Engineer: The target is a CSD domain-containing protein: MPRGTVKWFNENKGFGFIQQEDGPDVFAHFSEISGEGFKTLAEGDEVEFDIVEGDKGPKATNVVKVG

The starting antibody Fv, with its heavy (HC) and light (LC) chains each numbered sequentially, is: VH: QVQLVQSGAEVKKPGASVKVSCKAFGFTSVYYYMHWVRQAPGQGLEWVGWIDPGIGKTNYAQKFQGRVTMTRDTSISTAYMELSRLRSDDTAVYYCAREELLDEEVIIWGQGTMVTVSS VL: DIQMTQSPSSVSASVGDRVTIACRASESIGNDLNWYQQRPGKAPQLLIYAATNLPSGVPSRFSGSGSGTDFTLTINSLQPEDFATYYCQQLNVRGSTFGGGTKLEIK

Here is the predicted structure of the unmutated complex.
Amino acid sequence: MPRGTVKWFNENKGFGFIQQEDGPDVFAHFSEISGEGFKTLAEGDEVEFDIVEGDKGPKATNVVKVG
Amino acid sequence: QVQLVQSGAEVKKPGASVKVSCKAFGFTSVYYYMHWVRQAPGQGLEWVGWIDPGIGKTNYAQKFQGRVTMTRDTSISTAYMELSRLRSDDTAVYYCAREELLDEEVIIWGQGTMVTVSS
Amino acid sequence: DIQMTQSPSSVSASVGDRVTIACRASESIGNDLNWYQQRPGKAPQLLIYAATNLPSGVPSRFSGSGSGTDFTLTINSLQPEDFATYYCQQLNVRGSTFGGGTKLEIK
């Protein structure tokens, strides 16, 4: 249900951040992107995801590109 | 000042396991991979794997699959590497190296931990 | 399974010389290439990142070049403290491989 726009994603490091309309940026690791292997996102991708509280702030899970 | 401090030298017999620790001091970013790299006496560097301490995700070099386990305790800013079924060619200095993900020029190494495997 | 081939394995040079060390990847790695300096008895230290970039605090006599499969570390005007072993490293989230190293000996 939560939706956001990929703020940036570094393919070689395997992580980035998703920008929410309201709320803090959400950390996204490649392992949480739907599919197999080392998945990536691109700046500006629209995504749906779940938010979980990690030790160091909100993290995205079940990240799916939409649109 | 940032610093990685590793546990002390270990002497093990073939077949045993060793667990090396790496404690981080002075870091403010939480976005990093902790790498483990080993170096046998007189030899080059060999990558063992990384752990993302934030989410616990690991990636191991194929050579070490099934024998290495990387873990962490975020409450004390400490990463661990455990290597099982030790053999004499596992004798090496084991380094932790912290790759800062938001600052590519920052890769900080621990002082190394000598692990000697002998009968 | 990326292989990193580093040459030469050793080089002997005088203070003031220009030294070039080569590193070749078995497949294109873009600019996912670091260089490290390791002095005897010490941990490695990052010297060059992303093939060409010099970290703060690293002397300007060091430079990196190349992309894809062929990379070069150059030391202009060799200094006594440059006696060390140098390693290239392919590194990204999928894994890492080090070159075999180049031992630089000062004449």

Analyst: Every structure and outcome here is a computed prediction, with no laboratory measurement behind it.

Engineer: HC Glu104, in CDR-H3, rests against target Lys13. Does HC Glu104→Asn gain or lose affinity?

Analyst: Neither; predicted affinity is conserved, and the starting design remains the baseline. Asparagine hydrogen-bonds to Lys13, while HC Ile55 loses contact with target Lys59. A neutral polar group seems to serve here about as well as an acid.

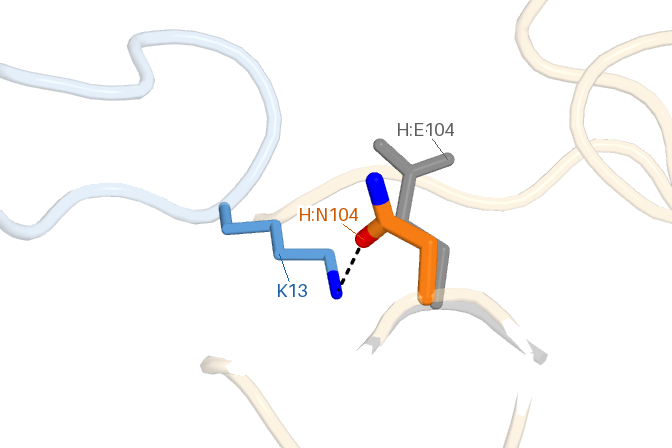
HC Glu104→Asn beside target Lys13, with the old side chain gray, the new one orange and the target residue blue. Here and below, any dashes link polar atoms that lie close in one sampled model; only those that persist from model to model count as bonds in the text.

Engineer: HC Leu102 lies against target Trp8 and Phe15. Would HC Leu102→Val make the complex more or less stable?

Analyst: About equally stable in the prediction, so leucine stays. Valine keeps Phe15 but misses Trp8, and contacts from HC Ile55 to target Lys59 and HC Thr74 to target Asp55 disappear. Covering Phe15 may be enough at this position.

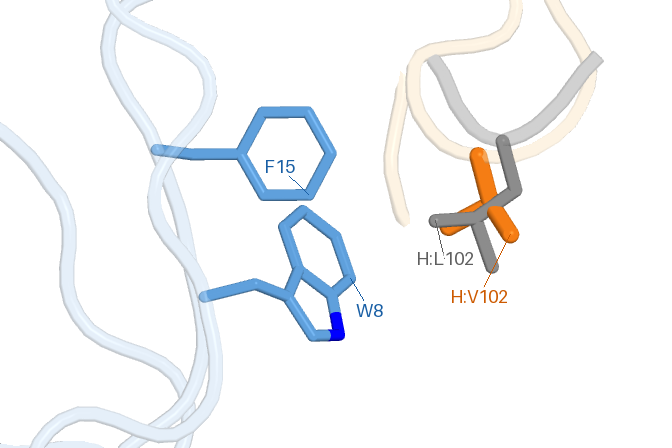
HC Leu102→Val with target Trp8 and Phe15.

Engineer: HC Glu99 only grazes target Lys13. How would HC Glu99→Asp change engagement?

Analyst: Modelled engagement is essentially unchanged, and the baseline stands. Aspartate forms a salt bridge with Lys13, while HC Thr74 loses its hydrogen bond to target Asp55. Pairing charges means stripping water from them, which may offset the attraction.

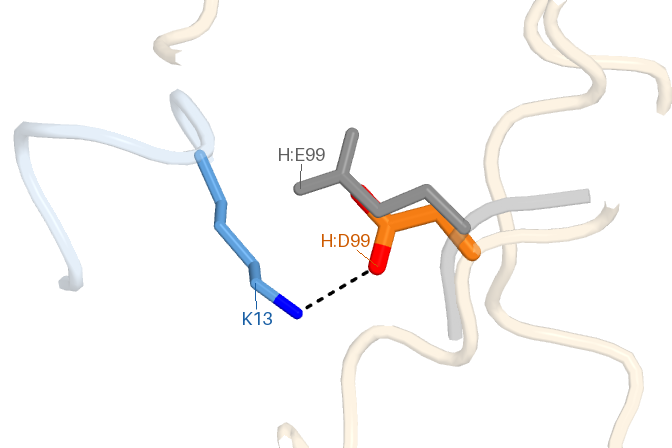
HC Glu99→Asp with target Lys13.

Engineer: In CDR-H2, HC Gly54 hydrogen-bonds through its backbone to target Lys59. Does HC Gly54→Tyr raise or lower affinity?

Analyst: Predicted affinity is about the same, so glycine remains. Tyrosine lies against target Phe27 and Lys59 in place of that hydrogen bond. There is apparently room for a ring, but no net benefit from the exchange.

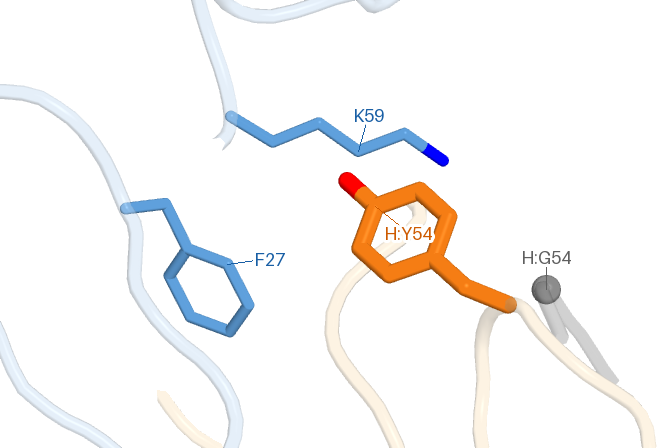
HC Gly54→Tyr with target Phe27 and Lys59, the old binder overlaid on the new pose.

Engineer: HC Asn59 just brushes target Phe38. Is the complex more or less stable with HC Asn59→Met?

Analyst: Computed stability is similar, and the baseline holds. Methionine settles against Phe38, and HC Asp52 meets target His29. However, HC Ile55 and HC Lys57 both leave His29, and Ile55 also leaves target Lys59. The gains and losses plausibly cancel.

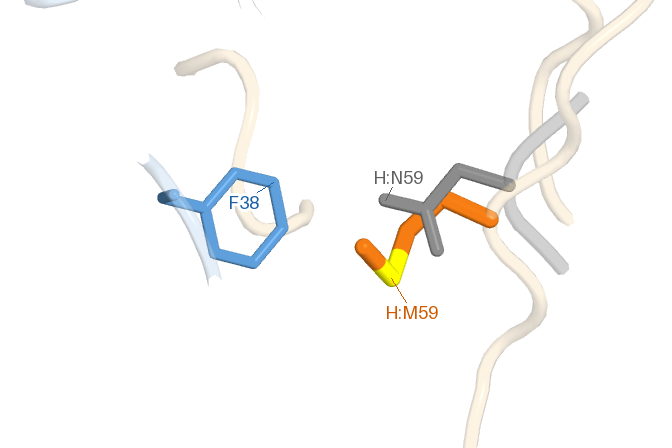
HC Asn59→Met with target Phe38.

Engineer: LC Asn92, in CDR-L3, sits against target Asn12. What does LC Asn92→Ser do to engagement?

Analyst: It leaves predicted engagement much as it is, so asparagine stays. The shorter serine hardly reaches Asn12, suggesting that this particular contact contributes little in the current baseline.

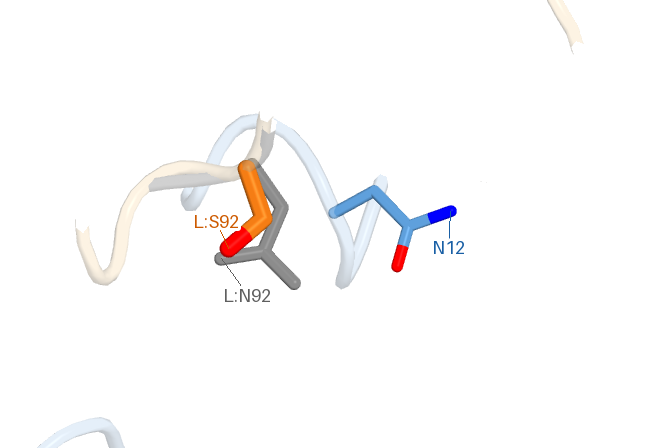
LC Asn92→Ser with target Asn12.

Engineer: HC Leu101, in CDR-H3, touches target Lys13 and Phe15, and its backbone hydrogen-bonds to Lys13. Does the HC Leu101→Tyr variant gain or lose affinity?

Analyst: It is predicted to lose affinity and is dropped. Its pose is too uncertain for contacts to explain why. One possibility is that the larger, rigid ring fits poorly where leucine sits.

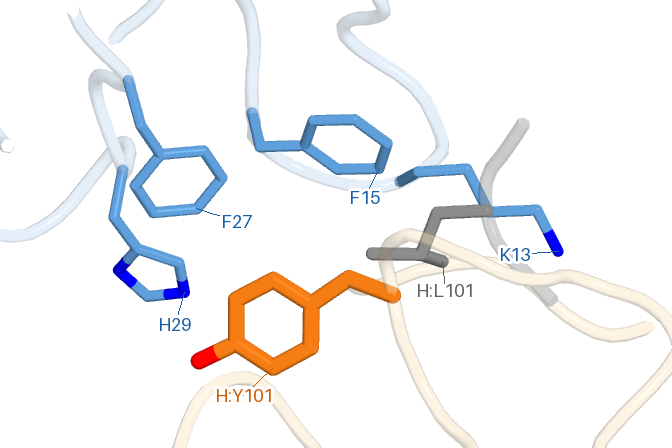
HC Leu101→Tyr with target Lys13, Phe15, Phe27 and His29.

Engineer: Back at HC Gly54, with its backbone bond to target Lys59, would HC Gly54→Asp make the complex more or less stable?

Analyst: More stable, by prediction, and this variant becomes the baseline. Aspartate rests against Lys59 and forms a salt bridge with it. HC Asp52 gains a hydrogen bond to target His29, though HC Ile55 loses Lys59 and HC Thr74 loses target Asp55. Since tyrosine also reaches Lys59 without helping, the complementary charge is the likely advantage.

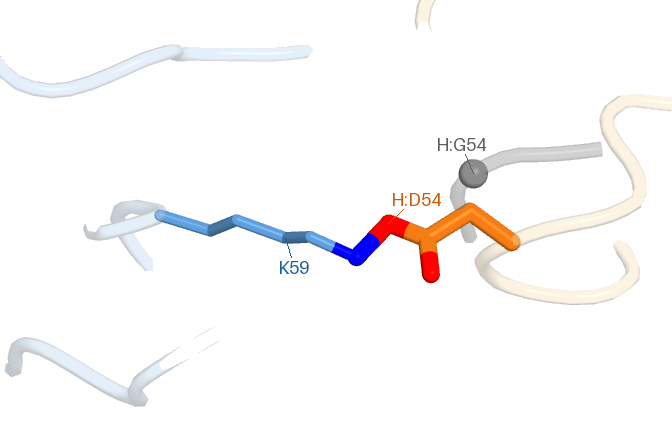
HC Gly54→Asp with target Lys59.

Engineer: HC Tyr33, in CDR-H1, lies against target Lys13 and His29, hydrogen-bonding to His29 and the Lys13 backbone. How would HC Tyr33→Gln affect engagement?

Analyst: It greatly weakens predicted engagement, so tyrosine is retained. No reliable pose emerges. Glutamine can make hydrogen bonds, but probably lacks the reach and flat surface that let tyrosine hold both residues.

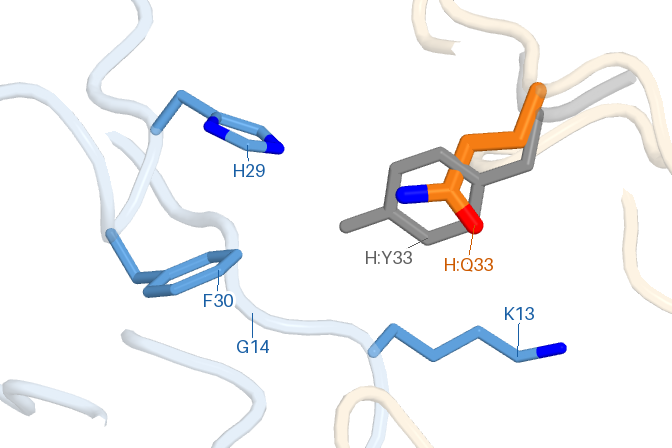
HC Tyr33→Gln with target Lys13, Gly14, His29 and Phe30.

Engineer: LC Asp32, in CDR-L1, touches and hydrogen-bonds to target Asn12. Does affinity rise or fall with LC Asp32→Thr?

Analyst: Predicted affinity falls sharply, and the baseline is unchanged. The binder cannot be placed with confidence, so the cause is uncertain. Threonine's hydroxyl may be unable to meet the Asn12 amide as the carboxylate does.

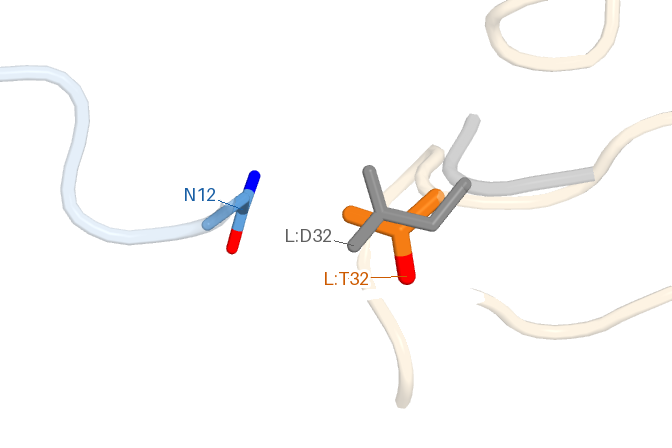
LC Asp32→Thr with target Asn12.

Engineer: HC Lys57, in CDR-H2, lies along target His29, Phe30 and Ser31. Would HC Lys57→Val stabilize or destabilize the complex?

Analyst: The modelled complex is more stable, and valine joins HC Asp54 in the baseline. It keeps His29 and Ser31 but not Phe30, and HC Asp52 loses its hydrogen bond to His29. A compact nonpolar group may cover this patch without the cost of restraining a long, charged side chain.

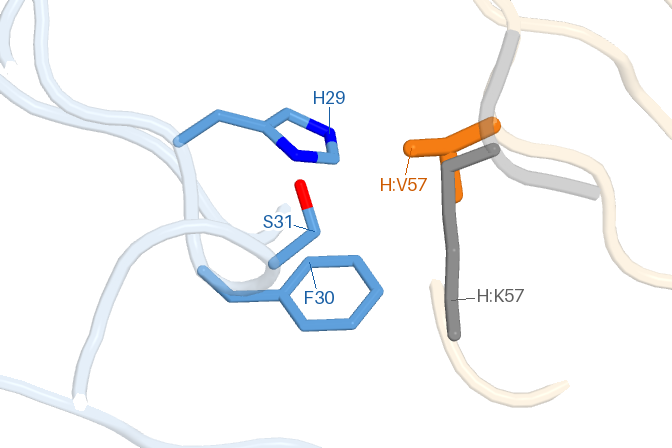
HC Lys57→Val with target His29, Phe30 and Ser31.

Engineer: HC Leu101 still contacts target Lys13 and Phe15. How does HC Leu101→Asn change engagement?

Analyst: It weakens computed engagement, so leucine stays. Asparagine finds no lasting target contact, HC Glu104 leaves Lys13, and LC Asn92 loses a hydrogen bond to target Asn12. HC Tyr31 now meets Phe15 and the HC Val30 backbone bonds to target Lys56, evidently without compensating. Together with the tyrosine variant, this suggests that the position needs a medium-sized hydrophobic side chain.

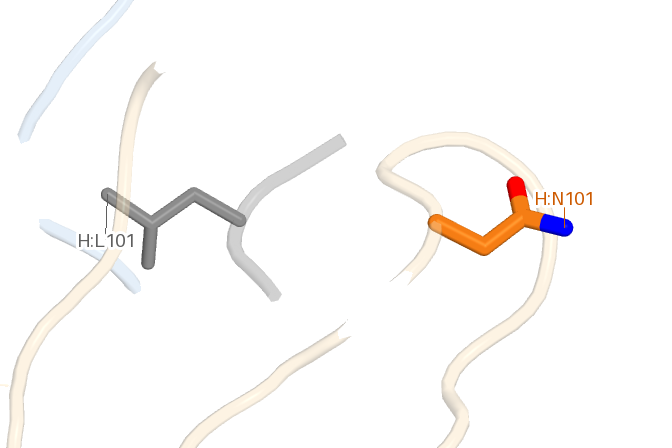
HC Leu101→Asn, with the old binder overlaid on the new pose.

Engineer: HC Asp52, in CDR-H2, now only skims target His29. Does HC Asp52→Ser gain or lose affinity?

Analyst: It gains predicted affinity and is carried into the baseline. Serine makes no consistent contact with the target, so the contacts do not explain the gain. Removing a poorly paired charge near the interface might help.

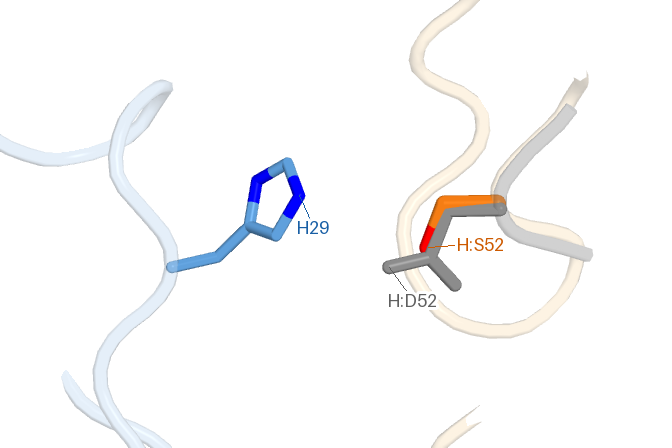
HC Asp52→Ser with target His29.

Engineer: HC Val57 covers target His29 and Ser31. Would the complex be more or less stable with HC Val57→Ser?

Analyst: Far less stable in the prediction, so valine remains. There is no dependable pose to inspect. Both valine and the stem of lysine offer nonpolar surface that serine largely lacks, which may be what this patch requires.

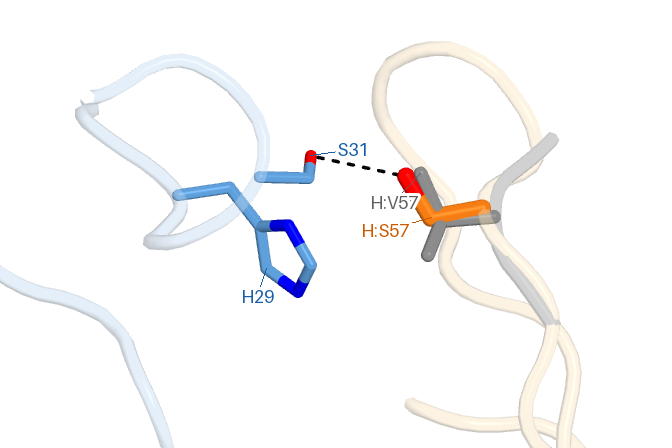
HC Val57→Ser with target His29 and Ser31.

Engineer: LC Val93, in CDR-L3, nestles among target Asn12, Lys13, Gly14, Phe30 and Phe38, with a backbone-to-backbone hydrogen bond to Asn12. How would LC Val93→Ala alter engagement?

Analyst: Predicted engagement is much weaker, and the substitution is discarded. Alanine keeps the backbone bond and touches Lys13 and Phe30, but no longer fits against Asn12, Gly14 or Phe38. LC Asn92 also loses its hydrogen bond to Asn12. Valine's branches probably fill a hollow that alanine leaves partly empty.

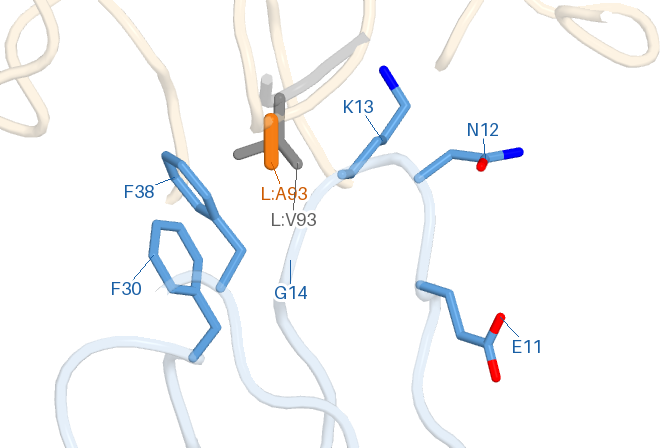
LC Val93→Ala with target Glu11, Asn12, Lys13, Gly14, Phe30 and Phe38.

Engineer: HC Ser29, in CDR-H1, has no persistent target contact. Does HC Ser29→Pro raise or lower affinity?

Analyst: It raises predicted affinity and enters the baseline. Proline takes over from HC Val30 against target Lys56, and HC Asp54 switches its salt bridge from target Lys59 to Lys56. HC Leu101 loses contact with target Lys13. The benefit may come from the new arrangement around Lys56, from proline stiffening the loop, or from both.

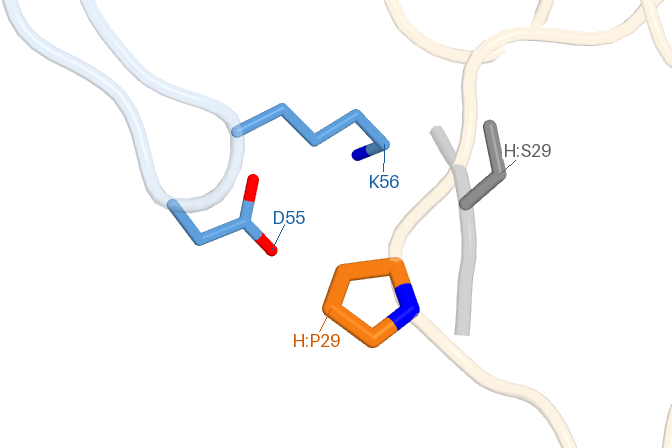
HC Ser29→Pro with target Asp55 and Lys56.

Engineer: Which design is best overall?

Analyst: The one carrying HC Ser29→Pro + HC Asp52→Ser + HC Gly54→Asp + HC Lys57→Val. It is predicted to bind far better than the start, with a confidently modelled interface. Its sequence is: VH: QVQLVQSGAEVKKPGASVKVSCKAFGFTPVYYYMHWVRQAPGQGLEWVGWISPDIGVTNYAQKFQGRVTMTRDTSISTAYMELSRLRSDDTAVYYCAREELLDEEVIIWGQGTMVTVSS VL: DIQMTQSPSSVSASVGDRVTIACRASESIGNDLNWYQQRPGKAPQLLIYAATNLPSGVPSRFSGSGSGTDFTLTINSLQPEDFATYYCQQLNVRGSTFGGGTKLEIK

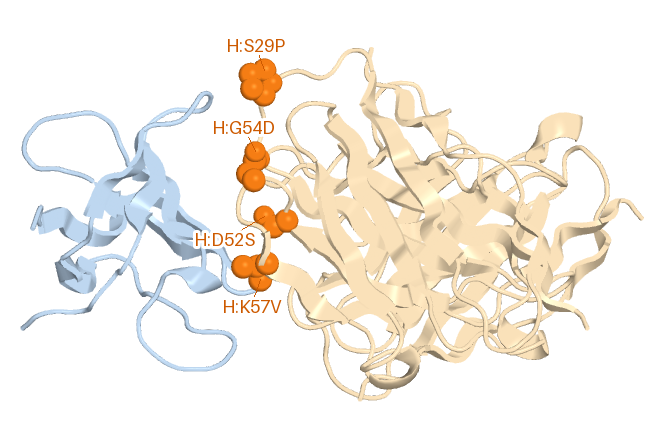
The whole final complex, with the target pale blue, the binder pale orange and the side chains that differ from the start as orange spheres.

Engineer: What does this target want from a binder?

Analyst: The predictions favor a close grip on the target loop around Asn12 and Lys13. LC Asp32 supplies a hydrogen-bonding carboxylate, LC Val93 a branched hydrophobic group reaching target Phe30 and Phe38, and HC Tyr33 a ring and hydroxyl linking that loop to target His29.

They also favor leucines at HC 101 and 102 over the target's aromatic face of Trp8, Phe15, Phe17 and Phe27, with valine tolerated at HC 102. Valine at HC 57 suits target His29 and Ser31, an acid at HC 54 pairs with target Lys56 or Lys59, and proline at HC 29 and a small neutral serine at HC 52 both help.

They argue against shrinking LC Val93, putting a small polar residue at HC 57, making HC 101 bulky or polar, or using glutamine at HC 33 or threonine at LC 32. An added contact alone, as with HC Tyr54, HC Met59 or HC Asp99, need not improve predicted binding.